Biochemist: The target is a calcineurin-like phosphoesterase domain-containing protein from Actinomycetota.

Target sequence: MRFAVVHETGPATGRETRCADRFPDTDVLVFGHSHIPWDTVAPGGLRLLNPGSPTDRRRQPYCTYLTATATGGRLVDVTLHRLIRRGTG

Starting minibinder: LPTYRFLFLSIPPGSEKRILDVVESYLRRLGLRVVRRGGSIFVEDTGEQVVLILEGILMIIPDLESPELARIDEEELAEEIAEALEELLSQ

A model of the two together, with the target as the first chain:
């Protein structure tokens, strides 16, 4: 299973096709920047993941991160976790 | 067949060293012997890469068939990381 990581993927519109064209030999693409959690599958099977932000949710309902299980060369059980109760001190 | 439990977490620019310190400390508290190289942390005895930061994404990738690595509590670790990031950003 082949991962790629980039800082950002550009606008949400057309993201899947754009990323599939740029990463033809990749199974999972992880990206950030937008602070918007994302989990989609592009044509050809490329999975796109954004974990969101653990500290700066901006307009999202929660700060977040992702977990996933990789077995048998496949990524399964991808889960978005929310960070709800954060002490401020 | 190896089974990995990935944790993916976005971190701000400039936080890499602090976050690797946090994760390294966590792993050592579990009793793991680890070595740090660049943006990565490896299990000393096996050479297995467990932690990687790349392009602002922290990835934690334990082989769950390893009893020691299976002890990683991803929720607890993510909370410690988030707290450290909040402290760093408040300075």

Structural biologist: The structures and binding effects here, however plausible, are computed rather than measured.

Biochemist: The first swap is E83G, in binder helix 2, where the glutamate has no lasting contact with the target. What happens?

Structural biologist: Predicted affinity is essentially unchanged. Glycine only grazes target R85, and there was probably little to lose.

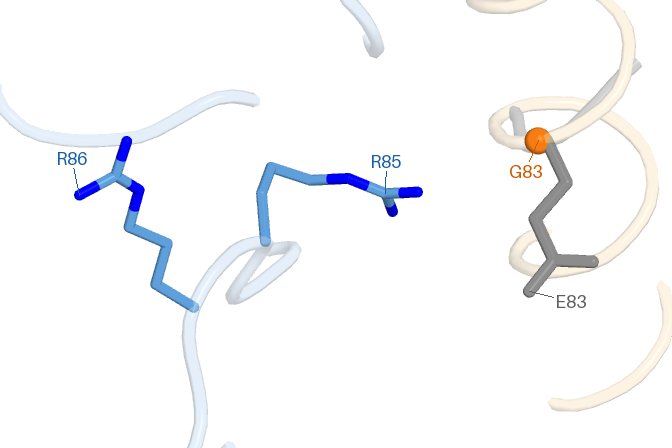
E83G is shown with the old side chain gray, the new one orange, and target R85 and R86 blue. Dashes in these pictures mark polar contacts in a single prediction; the text follows the consensus of the predictions, so the two can differ.

Biochemist: What about L9I with L54V? Binder L9, in strand 1, rests against target P54 and Y65, and L54, in strand 4, against target V5.

Structural biologist: The calculation has no preference. Both replacements keep those partners, suggesting that other branched hydrophobic side chains can serve.

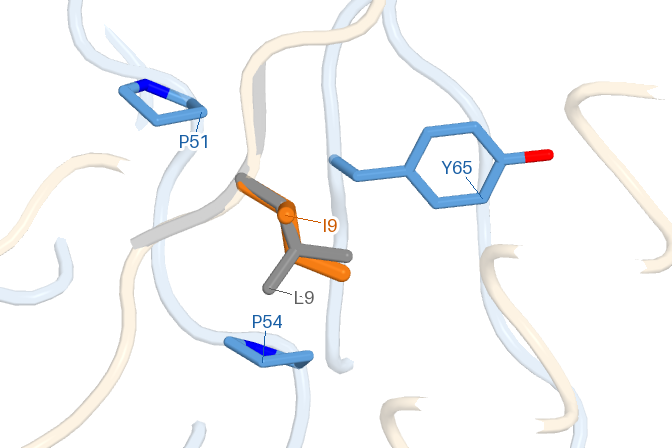
L9I is shown with target P51, P54 and Y65.

Biochemist: And T3Y with Y4W, in strand 1? Binder T3 touches and hydrogen-bonds to target T71, while Y4 pairs backbone to backbone with target A70.

Structural biologist: Predicted binding stays level. The new tyrosine lies against target T69 and T71 without the hydrogen bond. Tryptophan adds contact with target A70 and keeps the backbone bond, which needs no particular side chain.

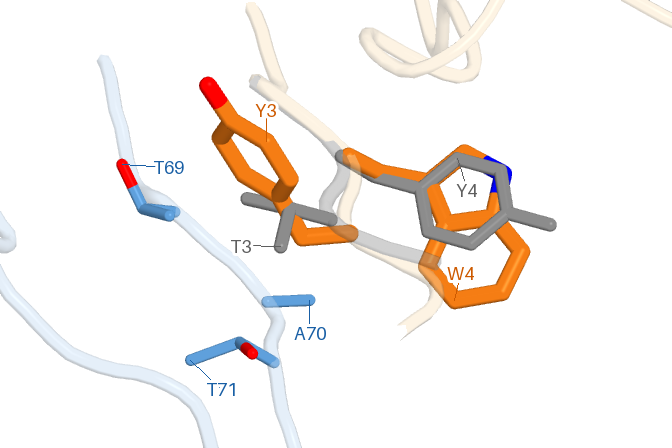
T3Y and Y4W appear with target T69, A70 and T71.

Biochemist: A82S adds a hydroxyl in helix 2, where alanine just brushes target P54, T55 and L83. Does it matter?

Structural biologist: Not appreciably, by the calculation. Serine hydrogen-bonds to the backbone of target P54, but binder E86 loses contact with target T55, so the effects may cancel.

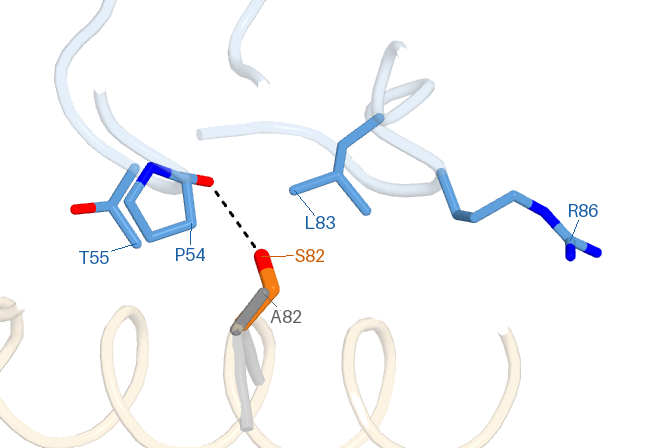
A82S is shown with target P54, T55, L83 and R86.

Biochemist: How about L54R, putting a charge where leucine meets target V5?

Structural biologist: Predicted affinity holds steady. Arginine hardly reaches that valine, so the leucine's contact seems dispensable.

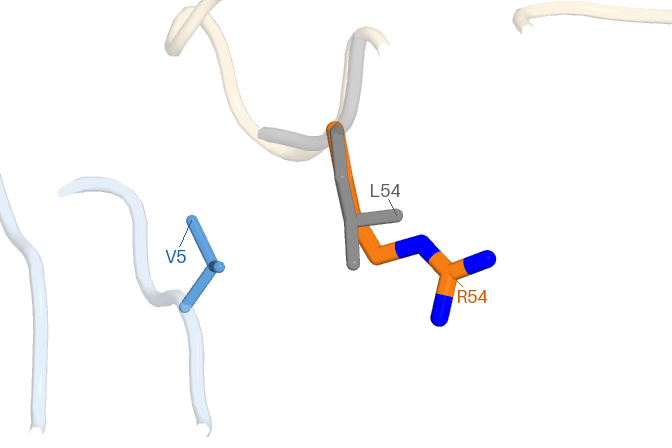
L54R appears beside target V5.

Biochemist: E79R reverses a charge in helix 2, where glutamate leans on target L83. What follows?

Structural biologist: It is neither favored nor disfavored, so the starting design remains the baseline. Arginine only skims that leucine, while binder R5 gains contact with target T69. The sign of this charge appears unimportant.

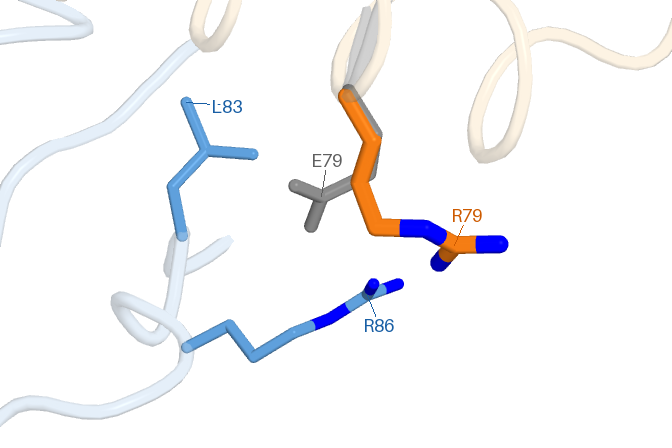
E79R is shown with target L83 and R86.

Biochemist: What does M59K do? That methionine, in strand 5, sits against target V5.

Structural biologist: Predicted affinity increases, and this variant becomes the baseline. Lysine makes no persistent target contact. Elsewhere, binder R5, E55 and I57 gain contact with target T69, H7 and F31, respectively, while binder T3 stops resting on target T71. Any benefit may be indirect, since the lysine's own contacts don't explain it.

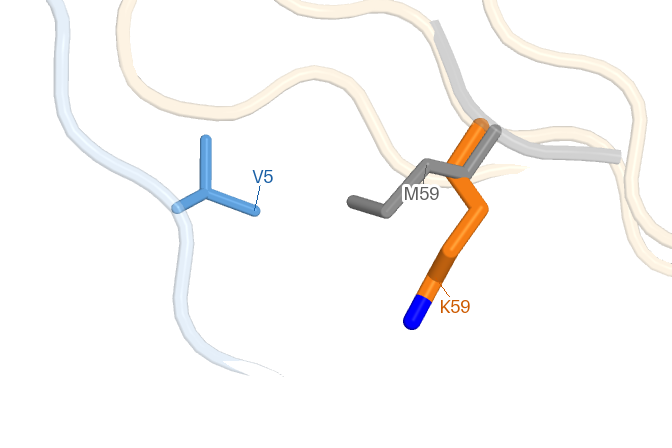
M59K appears with target V5.

Biochemist: And L54W with I57V? Binder L54 now only grazes target V5, while I57, in strand 5, nestles against target V5, V30, F31 and P51.

Structural biologist: The pair is predicted to weaken binding and is dropped. Tryptophan meets target V5, but valine reaches only target V5 and V30, and binder R5 loses its links to target T69 and D77. The shorter valine may underfill the hydrophobic patch, though either swap could be responsible.

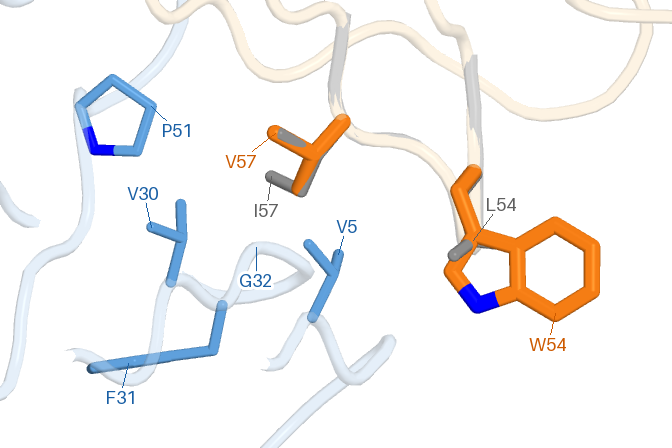
I57V and L54W are shown with target V5, V30, F31, G32 and P51.

Biochemist: E55S shortens a loop residue that touches target V5, V6 and H7. How does it fare?

Structural biologist: About the same as the baseline in predicted affinity. Serine keeps target V6 and H7, which may suffice. Binder E86 also loses its contact with target T55 and its salt bridge to target R86, at no evident cost.

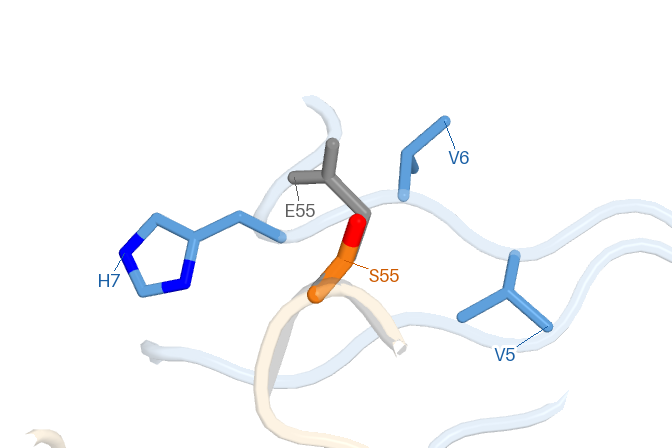
E55S appears with target V5, V6 and H7.

Biochemist: What about L9I with K59M? The leucine contacts target P54 and Y65, and the lysine has no regular partner.

Structural biologist: The calculation sees little difference, so K59 stays. Isoleucine keeps both partners and methionine regains target V5. Among other shifts, binder S10 hydrogen-bonds to the backbone of target G52, and binder R5 leaves target T69. Restoring methionine carries no clear penalty here, which cautions against calling lysine essential.

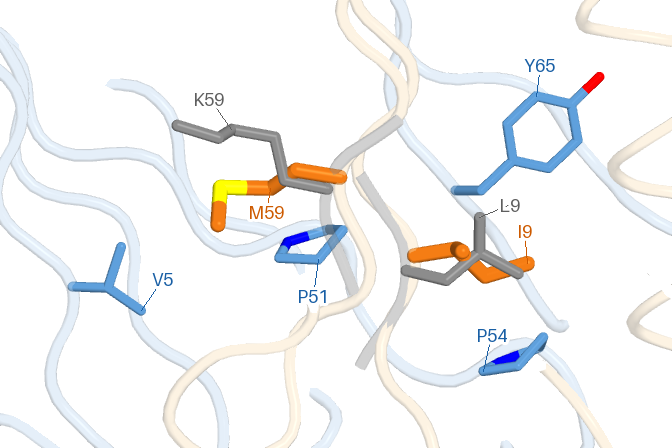
L9I and K59M are shown with target V5, P51, P54 and Y65.

Biochemist: And L9I alone, at that same contact with target P54 and Y65?

Structural biologist: Predicted binding is unmoved. Both contacts persist, so the two isomers look interchangeable. Binder E75 picks up target H81, while binder I57 loses target F31 and binder R5 loses its polar links.

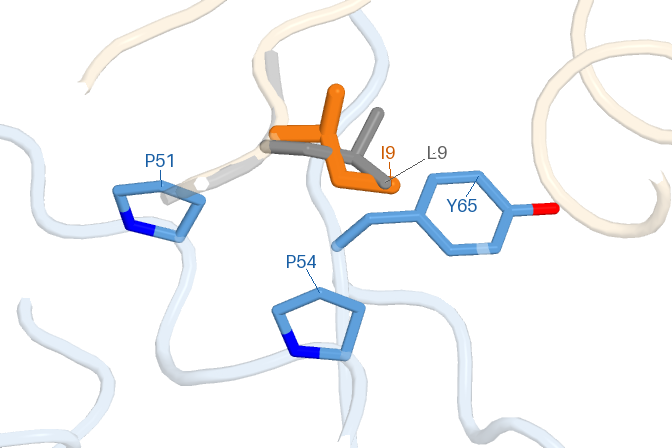
L9I appears beside target P51, P54 and Y65.

Biochemist: P12E changes a loop and L52T changes strand 4. Neither original residue consistently touches the target. What is the result?

Structural biologist: No real change in predicted affinity. Glutamate hydrogen-bonds to target H35 but sits near the negatively charged target D56, which may offset the gain. Threonine stays off the interface.

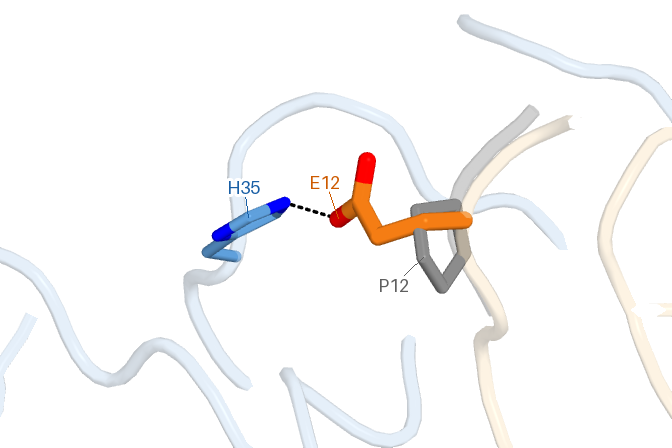
P12E is shown with target H35.

Biochemist: How about two aromatics, L9Y and I57F? Binder L9 contacts target P54 and Y65, and I57 contacts target V5, V30, F31 and P51.

Structural biologist: Predicted affinity decreases sharply, and the baseline stands. Tyrosine keeps target Y65 but loses P54, while phenylalanine keeps its patch and adds target G32. In strand 1, binder F6 and L7 lose packing against target A68 and Y65, respectively. The bulkier rings may disturb how that strand sits, but neither can be blamed alone.

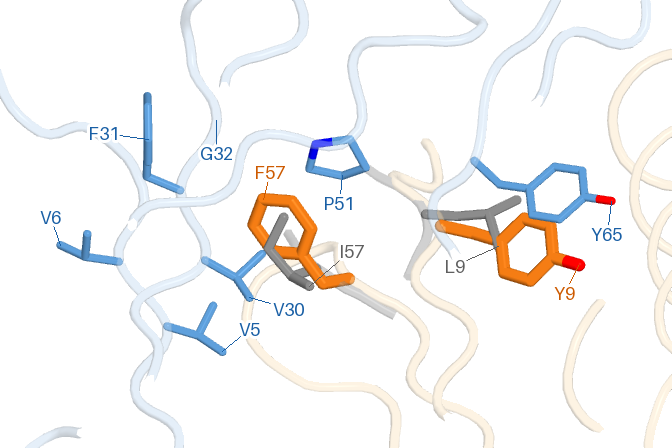
I57F and L9Y appear with target V5, V30, F31, G32, P51 and Y65.

Biochemist: And R5N with I57A? Binder R5, in strand 1, touches and hydrogen-bonds to target T69 and forms a salt bridge with target D77. Binder I57 covers the same hydrophobic patch.

Structural biologist: This variant is disfavored by the calculation and set aside. Asparagine keeps only the hydrogen bond, and alanine scarcely reaches target V5. Lost hydrophobic contact is the likelier cause, since the salt bridge also vanishes in neutral variants, but neither swap is isolated.

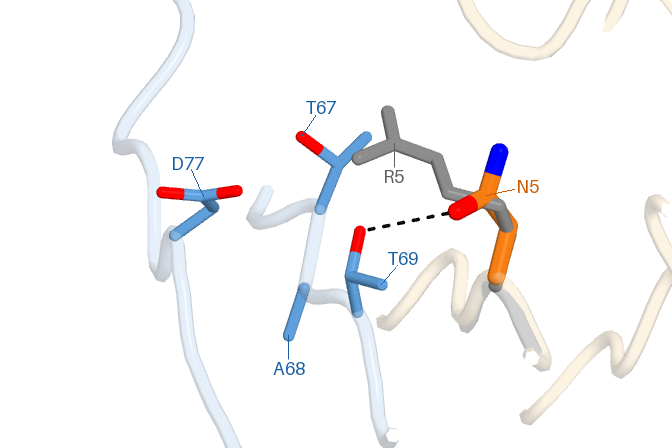
R5N is shown with target T67, A68, T69 and D77.

Biochemist: What about L54K with P62V? The leucine grazes target V5, and the proline, in strand 5, has no stable target contact.

Structural biologist: Together they are predicted to strengthen binding, and both join M59K in the baseline. Lysine lies against target V5, presumably through its hydrocarbon stem, while valine stays off the interface. Binder P2 and E55 gain hydrogen bonds to the backbone of target G72 and H7, respectively, although binder T3 loses its bond to target T71 and binder I57 leaves target P51. The binder may settle differently, and neither swap earns sole credit.

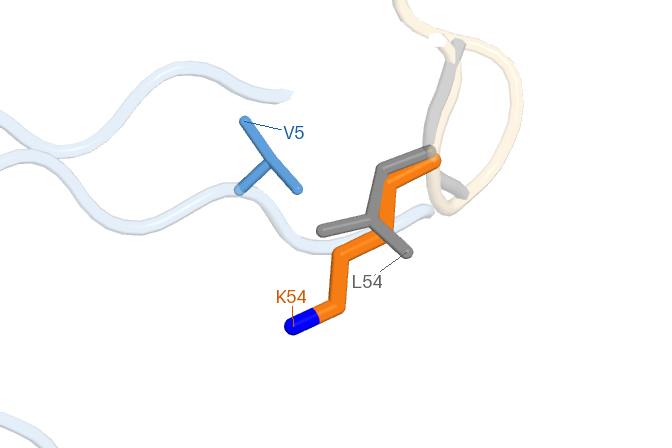
L54K appears beside target V5.

Biochemist: How do L9I and P12E do together? The leucine still meets target P54 and Y65, and the proline has no steady partner.

Structural biologist: Predicted affinity is much the same, so neither is kept. Isoleucine preserves both contacts, and glutamate merely brushes target H35, apparently adding little.

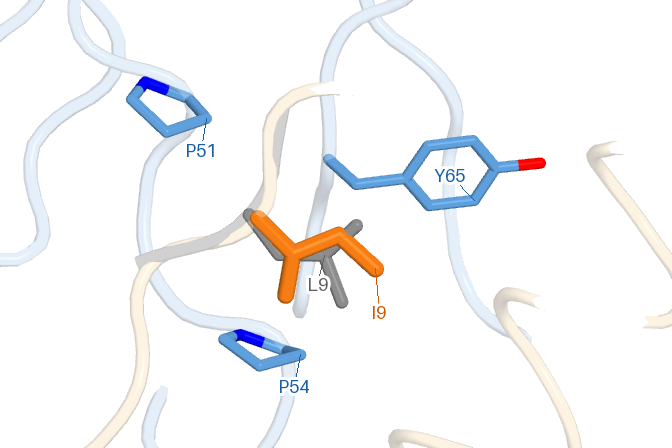
L9I is shown with target P51, P54 and Y65.

Biochemist: G56R puts a long side chain on a loop glycine that has no lasting target contact. What happens?

Structural biologist: The calculation favors it, and it enters the baseline. Arginine lies against target H7 and hydrogen-bonds to it, while binder R5 loses its salt bridge to target D77. Arginine's reach and hydrogen-bond donors probably let this loop engage the histidine more fully.

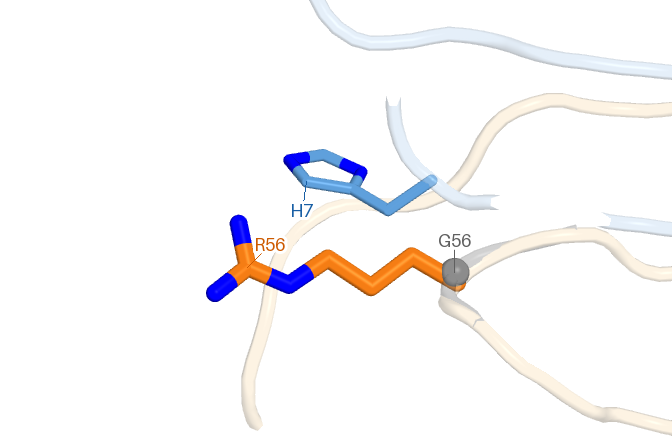
G56R appears beside target H7.

Biochemist: Which design is best overall?

Structural biologist: The one carrying L54K, G56R, M59K and P62V. It is predicted to bind far better than the start, and its interface is modelled with confidence.

Final sequence: LPTYRFLFLSIPPGSEKRILDVVESYLRRLGLRVVRRGGSIFVEDTGEQVVLIKERILKIIVDLESPELARIDEEELAEEIAEALEELLSQ

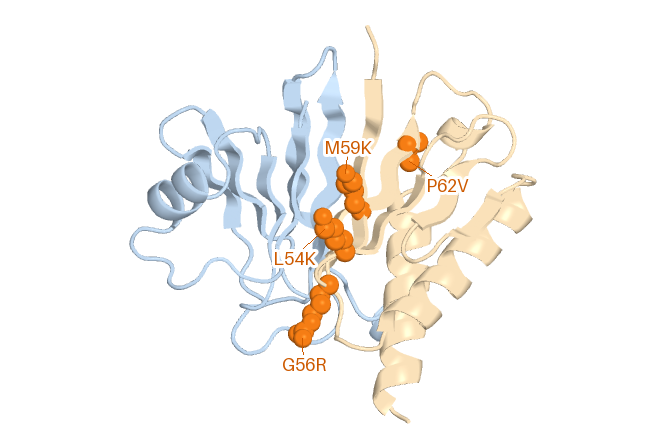
The final complex shows the target in pale blue and the binder in pale orange, with side chains that differ from the start as orange spheres.

Biochemist: So what does this target want from a binder?

Structural biologist: The predictions favor a paired strand backed by hydrophobic side chains. Binder P2, Y4, F6 and F8 bond backbone to backbone with target G72, A70, A68 and L66. Both phenylalanines lie against target F3, and binder F8 also reaches target V30 and P51, though neither was varied. Helix 2 adds contacts with target T55, Y65, H81 and L83, and its swaps make little difference.

At binder position 9, leucine or isoleucine suits target P54 and Y65. At 57, isoleucine is favored against target V5, V30 and F31, and at 56, arginine is favored for reaching target H7. Binder positions 54 and 59 need not be hydrophobic: lysine is favored at 54 alongside V62, and at 59 with less consistent support.

The predictions argue against shrinking binder I57 or placing aromatics at both 9 and 57, with the caveat that each of those losses comes from a paired swap.